Q: An isoleucine flanked by an arginine and a glutamate stands out on one helix of this target, an HTH cro/C1-type domain-containing protein. The binder is an antibody Fv, numbered sequentially along each chain.

Target: MKNRVKEFRIEYGITQQELADKVSVSSRTIISLEKQKYNPSVLLAYKIASVFNLSIEETFIFDEDDK

Starting design: VH: QVQLVQSGAEVKKPGSSVKVSCKASGGGANVNDIGWVRQAPGQGLEWVGSVIGPYLYTNYARKFQGRVTITADKSSNIAYMELTSLRFEDTAVYYCARLSLSVIRERIGRATRSMDVWGQGTTVTVSS VL: QSALTQPPSASGSPGQSVTISCTGTYNDDDDEIIFSWYQQHAGKVPKLMIFEDSKRPSGVPDRFSGSKSGNTASLTVSGLQAEDEADYYCSSFDDATLPFVFGGGTKLTVL

Computed backbone of the complex, before any changes:
Amino acid sequence: MKNRVKEFRIEYGITQQELADKVSVSSRTIISLEKQKYNPSVLLAYKIASVFNLSIEETFIFDEDDK
Amino acid sequence: QVQLVQSGAEVKKPGSSVKVSCKASGGGANVNDIGWVRQAPGQGLEWVGSVIGPYLYTNYARKFQGRVTITADKSSNIAYMELTSLRFEDTAVYYCARLSLSVIRERIGRATRSMDVWGQGTTVTVSS
Amino acid sequence: QSALTQPPSASGSPGQSVTISCTGTYNDDDDEIIFSWYQQHAGKVPKLMIFEDSKRPSGVPDRFSGSKSGNTASLTVSGLQAEDEADYYCSSFDDATLPFVFGGGTKLTVL
Repeated sequence: MKNRVKEFRIEYGITQQELADKVSVSSRTIISLEKQKYNPSVLLAYKIASVFNLSIEETFIFDEDDK
Repeated sequence: QVQLVQSGAEVKKPGSSVKVSCKASGGGANVNDIGWVRQAPGQGLEWVGSVIGPYLYTNYARKFQGRVTITADKSSNIAYMELTSLRFEDTAVYYCARLSLSVIRERIGRATRSMDVWGQGTTVTVSS
Repeated sequence: QSALTQPPSASGSPGQSVTISCTGTYNDDDDEIIFSWYQQHAGKVPKLMIFEDSKRPSGVPDRFSGSKSGNTASLTVSGLQAEDEADYYCSSFDDATLPFVFGGGTKLTVL
């Protein structure tokens, strides 16, 4: 599963640490997620998307390998 | 097409404050993504801070933390940078610039910013 | 996080090519550095010449080219002209903590 979290975070102007604080995870988790090395839980995905006022599907991208 | 027009030169005493304005004009102009850069006489470019995004989040260079406040007024299309407790070394030209977003299409989850439109600069002189 | 190091000066004769380097500090936890380049004539405002390592904004001549290898960016000015005499700054946007970082600048002299 790929994600656009860094794109939206940079667009909204918040640091990795600020996003981590907003969704109650470590900054290391945000770093791993932005490097496409971490598949979040549904709840974490929802919390992250909500920071940007986006849906899960707008923030996280499913390809052929996920179907 | 977007232009950034800054307020005029200022002469200030040590310990006082200065507030520089940056008005965005032209088609599609807004102040959601404005950065501030300064340049002391004979020196290079130095990052001061920014206001970014629809919620106008701010980020300040560590050197200026506690002395700088950056704001934006969406209704007037004016961004501001206020620097307090001025020192002689704060003498510089202060620029505002638009922080253009680049999304890197070849790889998902990569993005950056660059300064594609610059204001004309505001000279701030701190002297007794 | 990253400091950007440029040579303080560069020079060339009209018609020659000059390359200005910019080296950043690599951090294993960070993404690859993405560079931009700014030109500043004496007494003038900076102008964006290169973004996304190698892209030119509209109106920038194609004799200005950017490239990157590892954490080192290069600005090459070919067909050097007198009006190319200026200060050149590399820059990057720190995507983790959000400050811009500038190199110290390179004064290009056209002999």

How do they meet?

A: The heavy-chain CDR-H3 loop lies along target E7, I10 and E11, while CDR-H2 covers Y12 to I14. Light-chain CDR-L3 reaches target K6, I10 and Q16, and the acidic CDR-L1 faces K35. Every structure here, and every verdict on whether a change helps binding, comes from computation rather than measurement.

Q: With light-chain T97S and L98I in CDR-L3, would the first candidate hold the target more firmly?

A: No, less firmly, by prediction. Light-chain position 97 grazes target T15 either way, but isoleucine at 98 gives up the leucine's packing against G13, I14 and T15. Heavy-chain A111 gains target I10, while R113 stops packing there and G109 loses its backbone hydrogen bond to E7. Leucine's shape may suit that target loop better.

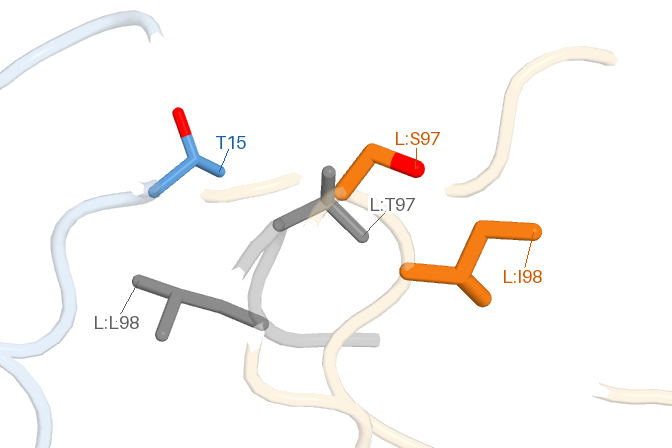
Light-chain L98I and T97S near target T15, with the old binder laid onto the new pose, old side chains gray, new ones orange and target residues blue. Throughout, dashed lines are the polar contacts of just the one model drawn; the text follows the consensus of the predictions, so the two can differ.

Q: Is binding enhanced by heavy-chain G53T in CDR-H2?

A: No, predicted binding is greatly diminished. The glycine only brushes target E11 and Y12, yet with threonine no reliable pose emerges. A branched side chain may crowd the loop or restrict a bend that glycine allows.

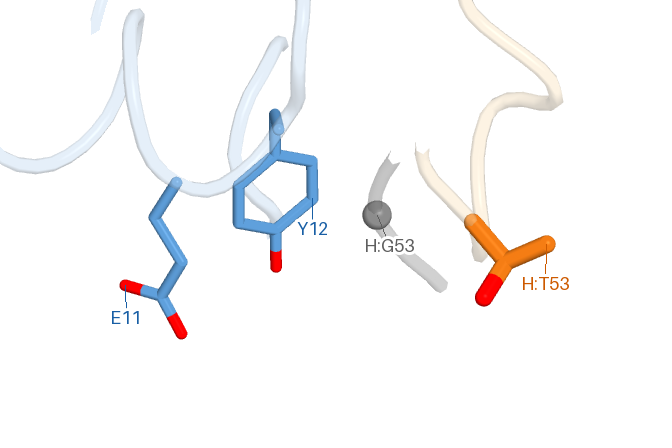
Heavy-chain G53T laid onto the earlier pose, beside target E11 and Y12.

Q: Is the interaction likely to be reinforced by heavy-chain R113N with light-chain D28Q and A96N?

A: No, likely badly undermined. In CDR-H3, R113 hydrogen-bonds to the backbone of target I10 and E11 and packs against I10, which the shorter asparagine only skims. In CDR-L1, Q28 loses the aspartate's backbone bond to target K35. Heavy-chain I108 also leaves target K2 and I61, and G109 releases E7. Light-chain N96 keeps its hold on target Q16 and adds hydrogen bonds to K6, R9 and Q16, evidently without compensating.

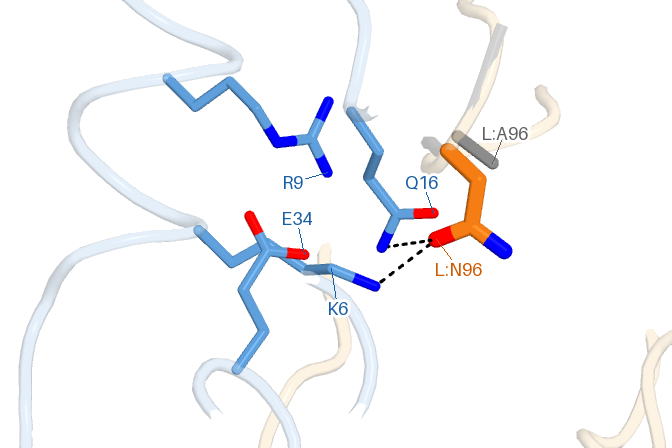
Light-chain A96N with target K6, R9, Q16 and E34.

Q: Would heavy-chain Y57W, I108Y and R110Y give a firmer hold?

A: No, the modelled hold is weaker. In CDR-H2, W57 still covers target I14 but trades the tyrosine's hydrogen bond to K22 for packing. In CDR-H3, Y108 keeps target K2 and I61 but loses R4, and position 110 grazes K6 instead of E7. Heavy-chain A111 again gains target I10 as R113's packing and G109's bond disappear. The added aromatic bulk seems not to repay the lost hydrogen bonds.

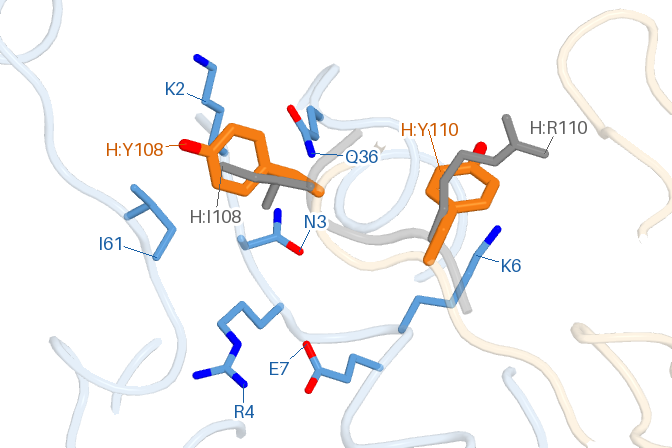
Heavy-chain I108Y and R110Y near target K2, R4, K6, E7 and I61.

Q: Do heavy-chain Y55L and light-chain D29E enhance binding?

A: No, it is predicted to diminish. In CDR-H2, L55 packs on target Y12 as the tyrosine does. In CDR-L1, the longer E29 loses the aspartate's salt bridge to target R28 and backbone bond to K35, though light-chain D30 now rests against K35. This candidate cannot separate the two effects.

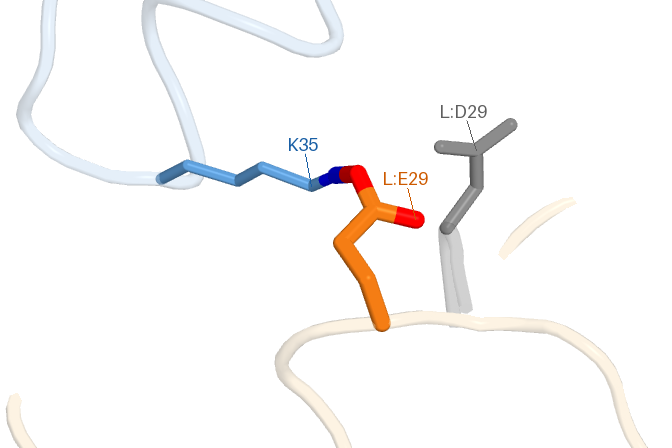
Light-chain D29E near target K35, with the old binder laid onto the new pose.

Q: Are heavy-chain P54W, L101K and R113K likely to reinforce the interaction?

A: No, likely severely undermined. No dependable pose remains, so the new contacts are unknown. The changes replace a CDR-H2 proline resting on target Y12, a CDR-H3 leucine resting on E11, and the arginine bonded to the target backbone. Lysine keeps arginine's charge but lacks its flat, hydrogen-bonding guanidinium group, one possible cause among several.

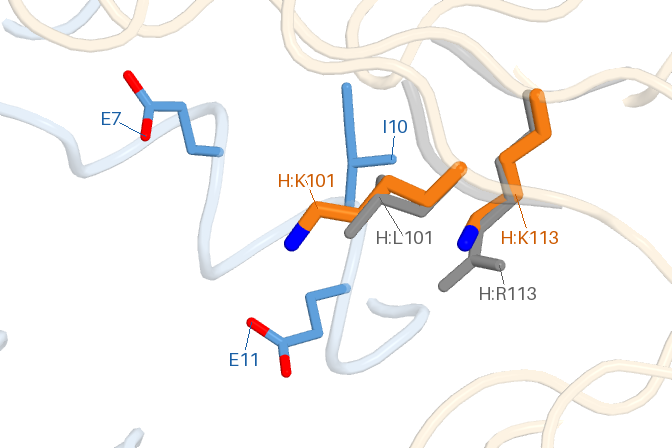
Heavy-chain L101K and R113K laid onto the earlier pose, near target E7, I10 and E11.

Q: Would light-chain D29E alone hold the target more firmly?

A: No, about as firmly as before, in the prediction. The links to target R28 and K35 vanish at no apparent cost, so they seem dispensable. The earlier setback therefore points to heavy-chain Y55L, or to the combination.

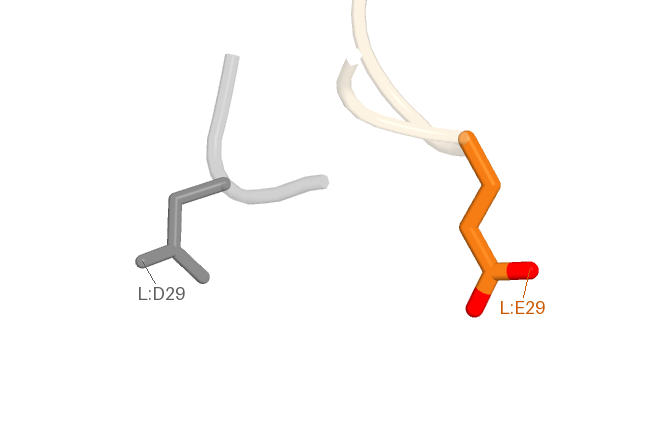
Light-chain D29E, with the old binder laid onto the new pose and no target residue close enough to draw.

Q: Is binding enhanced by light-chain F93M in CDR-L3?

A: Yes, predicted binding is enhanced, and this becomes the best design so far. Both side chains pack against target I10, while light-chain D95 stops doing so. No added contact explains the gain, but flexible methionine may fit around the branched isoleucine better than a rigid ring.

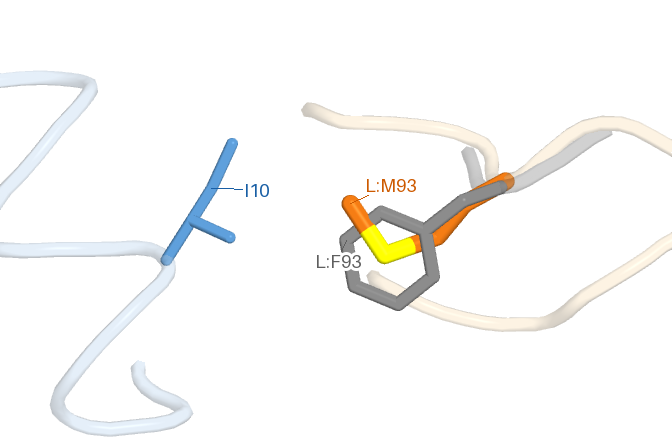
Light-chain F93M beside target I10.

Q: Are heavy-chain V103I and light-chain D29P likely to reinforce that design?

A: Yes, likely reinforced, and both join the best design so far. In CDR-H3, I103 packs against target E7 like the valine, with slightly more hydrocarbon to offer. Light-chain position 29 is by now off the target before and after, though proline may stiffen CDR-L1. Heavy-chain A111 gains target I10, and R110 no longer sits near the similarly positive target K6. Either change could be responsible.

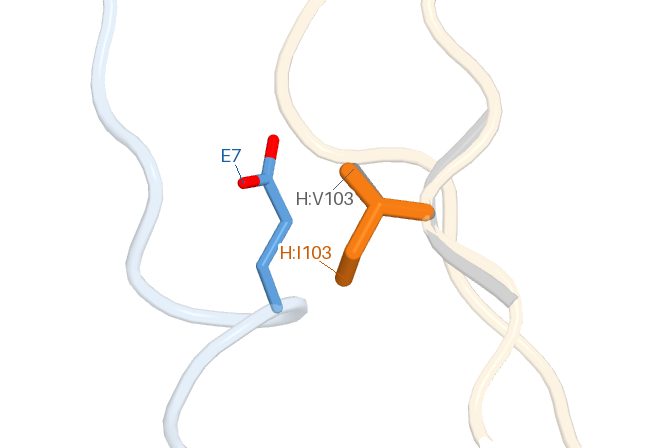
Heavy-chain V103I beside target E7.

Q: Would heavy-chain I52H, Y55E and S114G tighten the hold?

A: No, the computed hold is far weaker, with no trustworthy pose. Beforehand, I52 and Y55 in CDR-H2 pack against target G13 and Y12 respectively, while S114 in CDR-H3 makes no lasting contact. This candidate does not show which change matters.

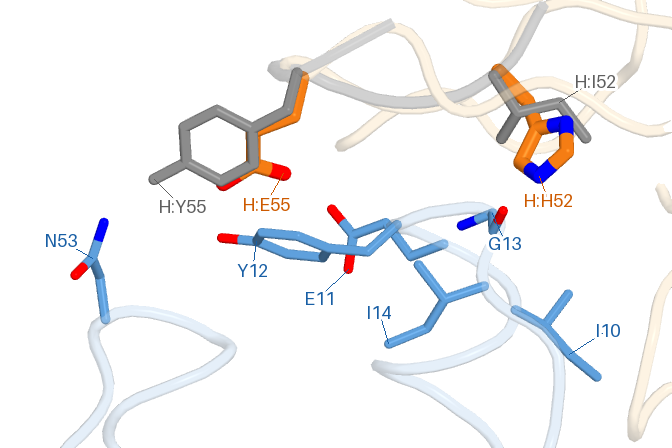
Heavy-chain I52H and Y55E laid onto the earlier pose, near target I10 through I14 and N53.

Q: Is binding enhanced by heavy-chain I52H alone?

A: No, it is greatly diminished in the prediction, so this change could account for the previous result. Histidine still packs on target G13, and light-chain D31 loses a salt bridge to K35, which hardly explains so large a drop. A rigid polar ring may sit poorly against the backbone that glycine leaves exposed.

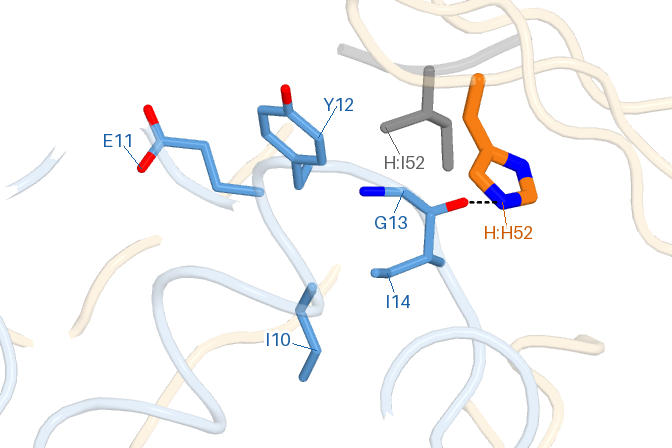
Heavy-chain I52H near target I10, E11, Y12, G13 and I14.

Q: Are heavy-chain P54F and Y55E with light-chain P99R likely to reinforce the interaction?

A: Yes, likely reinforced, and all three enter the best design so far. Heavy-chain F54 gives up the proline's contact with target Y12, E55 keeps packing there, and Y57 spreads onto Y12 and G13. In CDR-L3, position 99 stays off the target, and L98 leaves target T15. Replacing the prolines may let the loops settle differently, but no single change can be credited.

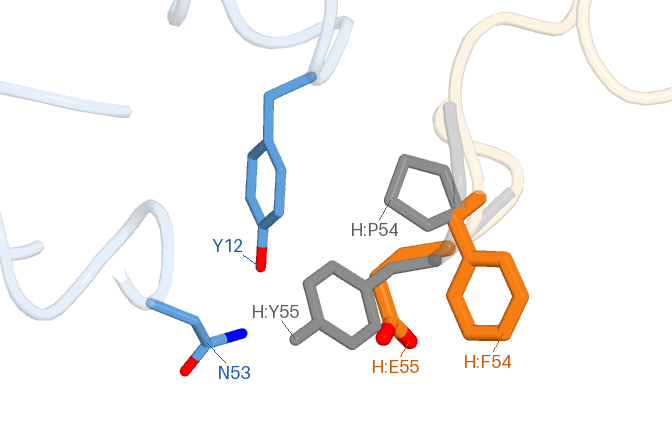
Heavy-chain Y55E and P54F near target Y12 and N53.

Q: Would heavy-chain I108E and G109N with light-chain D95S hold more firmly?

A: No, about as firmly, by prediction, so they are not kept. In CDR-H3, E108 abandons target K2 and R4, and N109 bonds to the backbone of N3 in place of the glycine's bond to E7. Light-chain S95 keeps its backbone bond to target R9 but loses the packing and salt bridge with K6, and D31 releases K35. A new salt bridge from heavy-chain R105 to target E7 may help offset these losses.

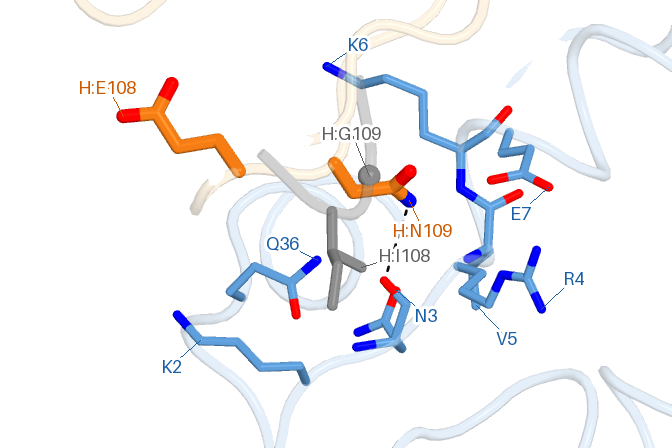
Heavy-chain G109N and I108E near target K2 through E7 and Q36.

Q: Do heavy-chain A111G and R113Q with light-chain A96S enhance binding?

A: No, predicted binding falls steeply. In CDR-H3, G111 lacks the methyl that packs against target E7 and I10, and Q113 merely grazes I10, without the bonds to the target backbone. Light-chain S96 preserves the contacts with target Q16. Heavy-chain L101 and I108 leave target E11 and K2. Fresh packing by heavy-chain I104 on E7, and light-chain D95 and L98 on I10, apparently cannot compensate.

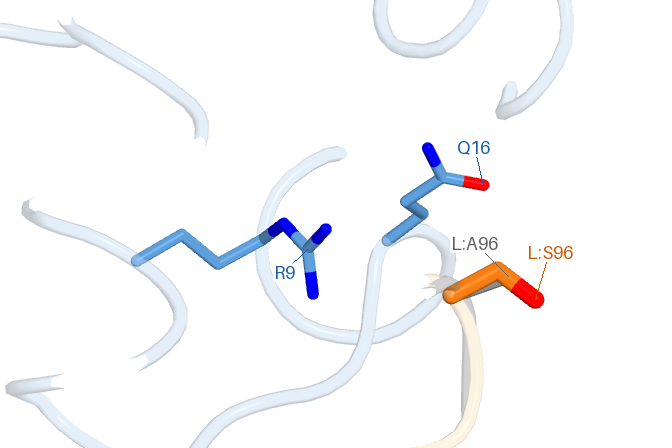
Light-chain A96S with target R9 and Q16.

Q: Are heavy-chain I52Q and L101Y with light-chain D31H likely to reinforce the interaction?

A: No, likely left as is, and they are set aside. Heavy-chain Y101 keeps target E11, adds I10 and hydrogen-bonds to the backbone of E7. Against that, heavy-chain Q52 only brushes target Y12 and G13, E55 and I103 leave Y12 and E7, and light-chain H31 loses the salt bridge to K35. Gains and losses may cancel.

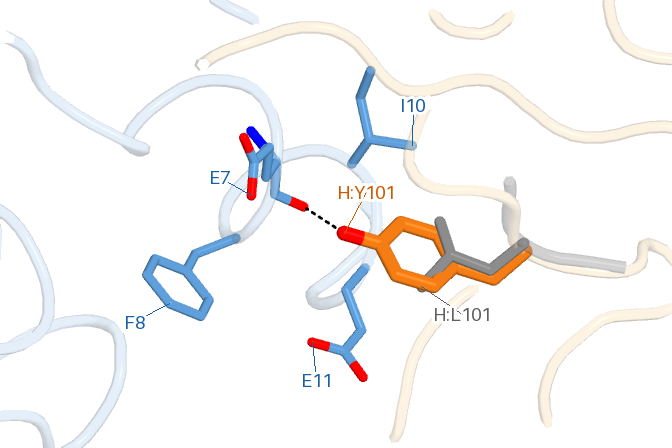
Heavy-chain L101Y with target E7, F8, I10 and E11.

Q: Would heavy-chain R113G alone give a firmer hold?

A: No, a far weaker one is predicted. Glycine loses the packing on target I10 and the bonds to the backbone of I10 and E11. CDR-H3 rearranges: L101 moves from target E11 to I10, I108 from K2 and R4 to Q36, and G109 bonds to K6. The arginine probably anchors this loop by capping the exposed carbonyls at the end of the target helix.

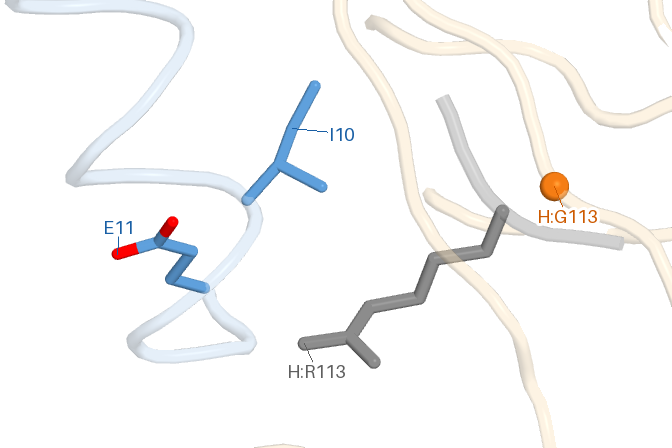
Heavy-chain R113G beside target I10 and E11.

Q: Is binding enhanced by heavy-chain G53D and R110K?

A: No, modelled binding is diminished. In CDR-H2, D53 only skims target Y12, and neighbouring E55 stops packing there. In CDR-H3, the arginine grazes target E7, whereas K110 brings its positive charge close to K6, and I108 loses R4. Both a side chain at 53 and the repulsion are plausible costs.

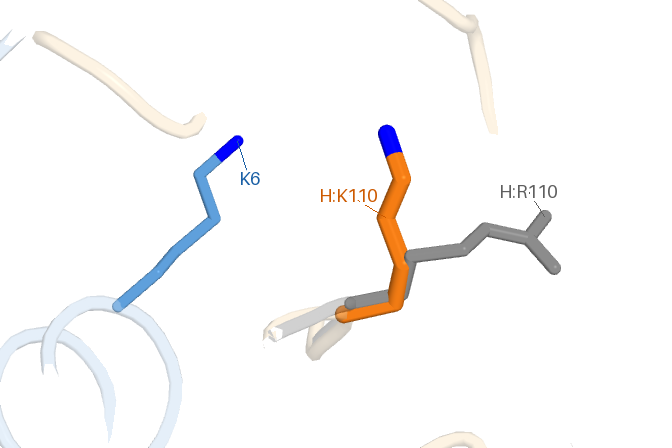
Heavy-chain R110K near target K6.

Q: Which design is best overall?

A: The one carrying heavy-chain P54F, Y55E and V103I with light-chain D29P, F93M and P99R. Its interface is confidently modelled, and its predicted binding is far better than the starting design's.

Final design: VH: QVQLVQSGAEVKKPGSSVKVSCKASGGGANVNDIGWVRQAPGQGLEWVGSVIGFELYTNYARKFQGRVTITADKSSNIAYMELTSLRFEDTAVYYCARLSLSIIRERIGRATRSMDVWGQGTTVTVSS VL: QSALTQPPSASGSPGQSVTISCTGTYNDPDDEIIFSWYQQHAGKVPKLMIFEDSKRPSGVPDRFSGSKSGNTASLTVSGLQAEDEADYYCSSMDDATLRFVFGGGTKLTVL

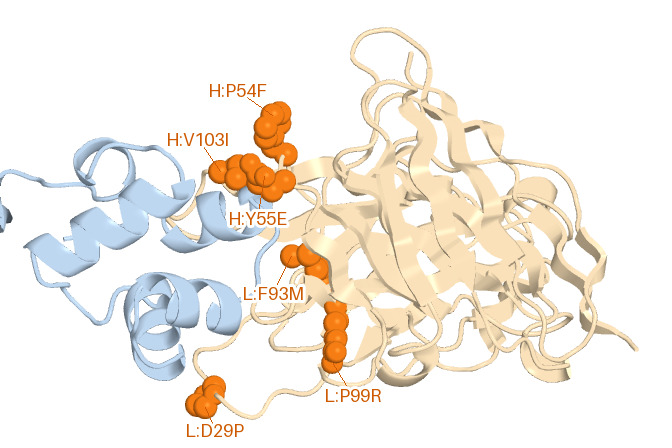
The final complex, target pale blue and binder pale orange, with side chains that differ from the start as orange spheres.

Q: What does this target want from a binder?

A: The predictions favor arginine at heavy-chain 113, bonded to the backbone of target I10 and E11; every candidate replacing it fares far worse. They favor nonpolar packing around that helix, with light-chain M93 preferred to phenylalanine on target I10, alongside heavy-chain A111 on E7 and I10, I103 on E7 and L101 on E11.

On the neighbouring target loop, the favored design sets heavy-chain I52 and light-chain L98 against G13, while heavy-chain Y57 covers Y12 to I14 and hydrogen-bonds to K22. Light-chain A96 pairs backbones with target Q16. Light-chain aspartates meet target K6, K35 and K37, though several such salt bridges appear exchangeable.

The predictions argue against histidine at heavy-chain 52 and threonine in place of heavy-chain G53. More tentatively, they discourage aspartate at heavy-chain 53, isoleucine at light-chain 98 and positive charge close to target K6.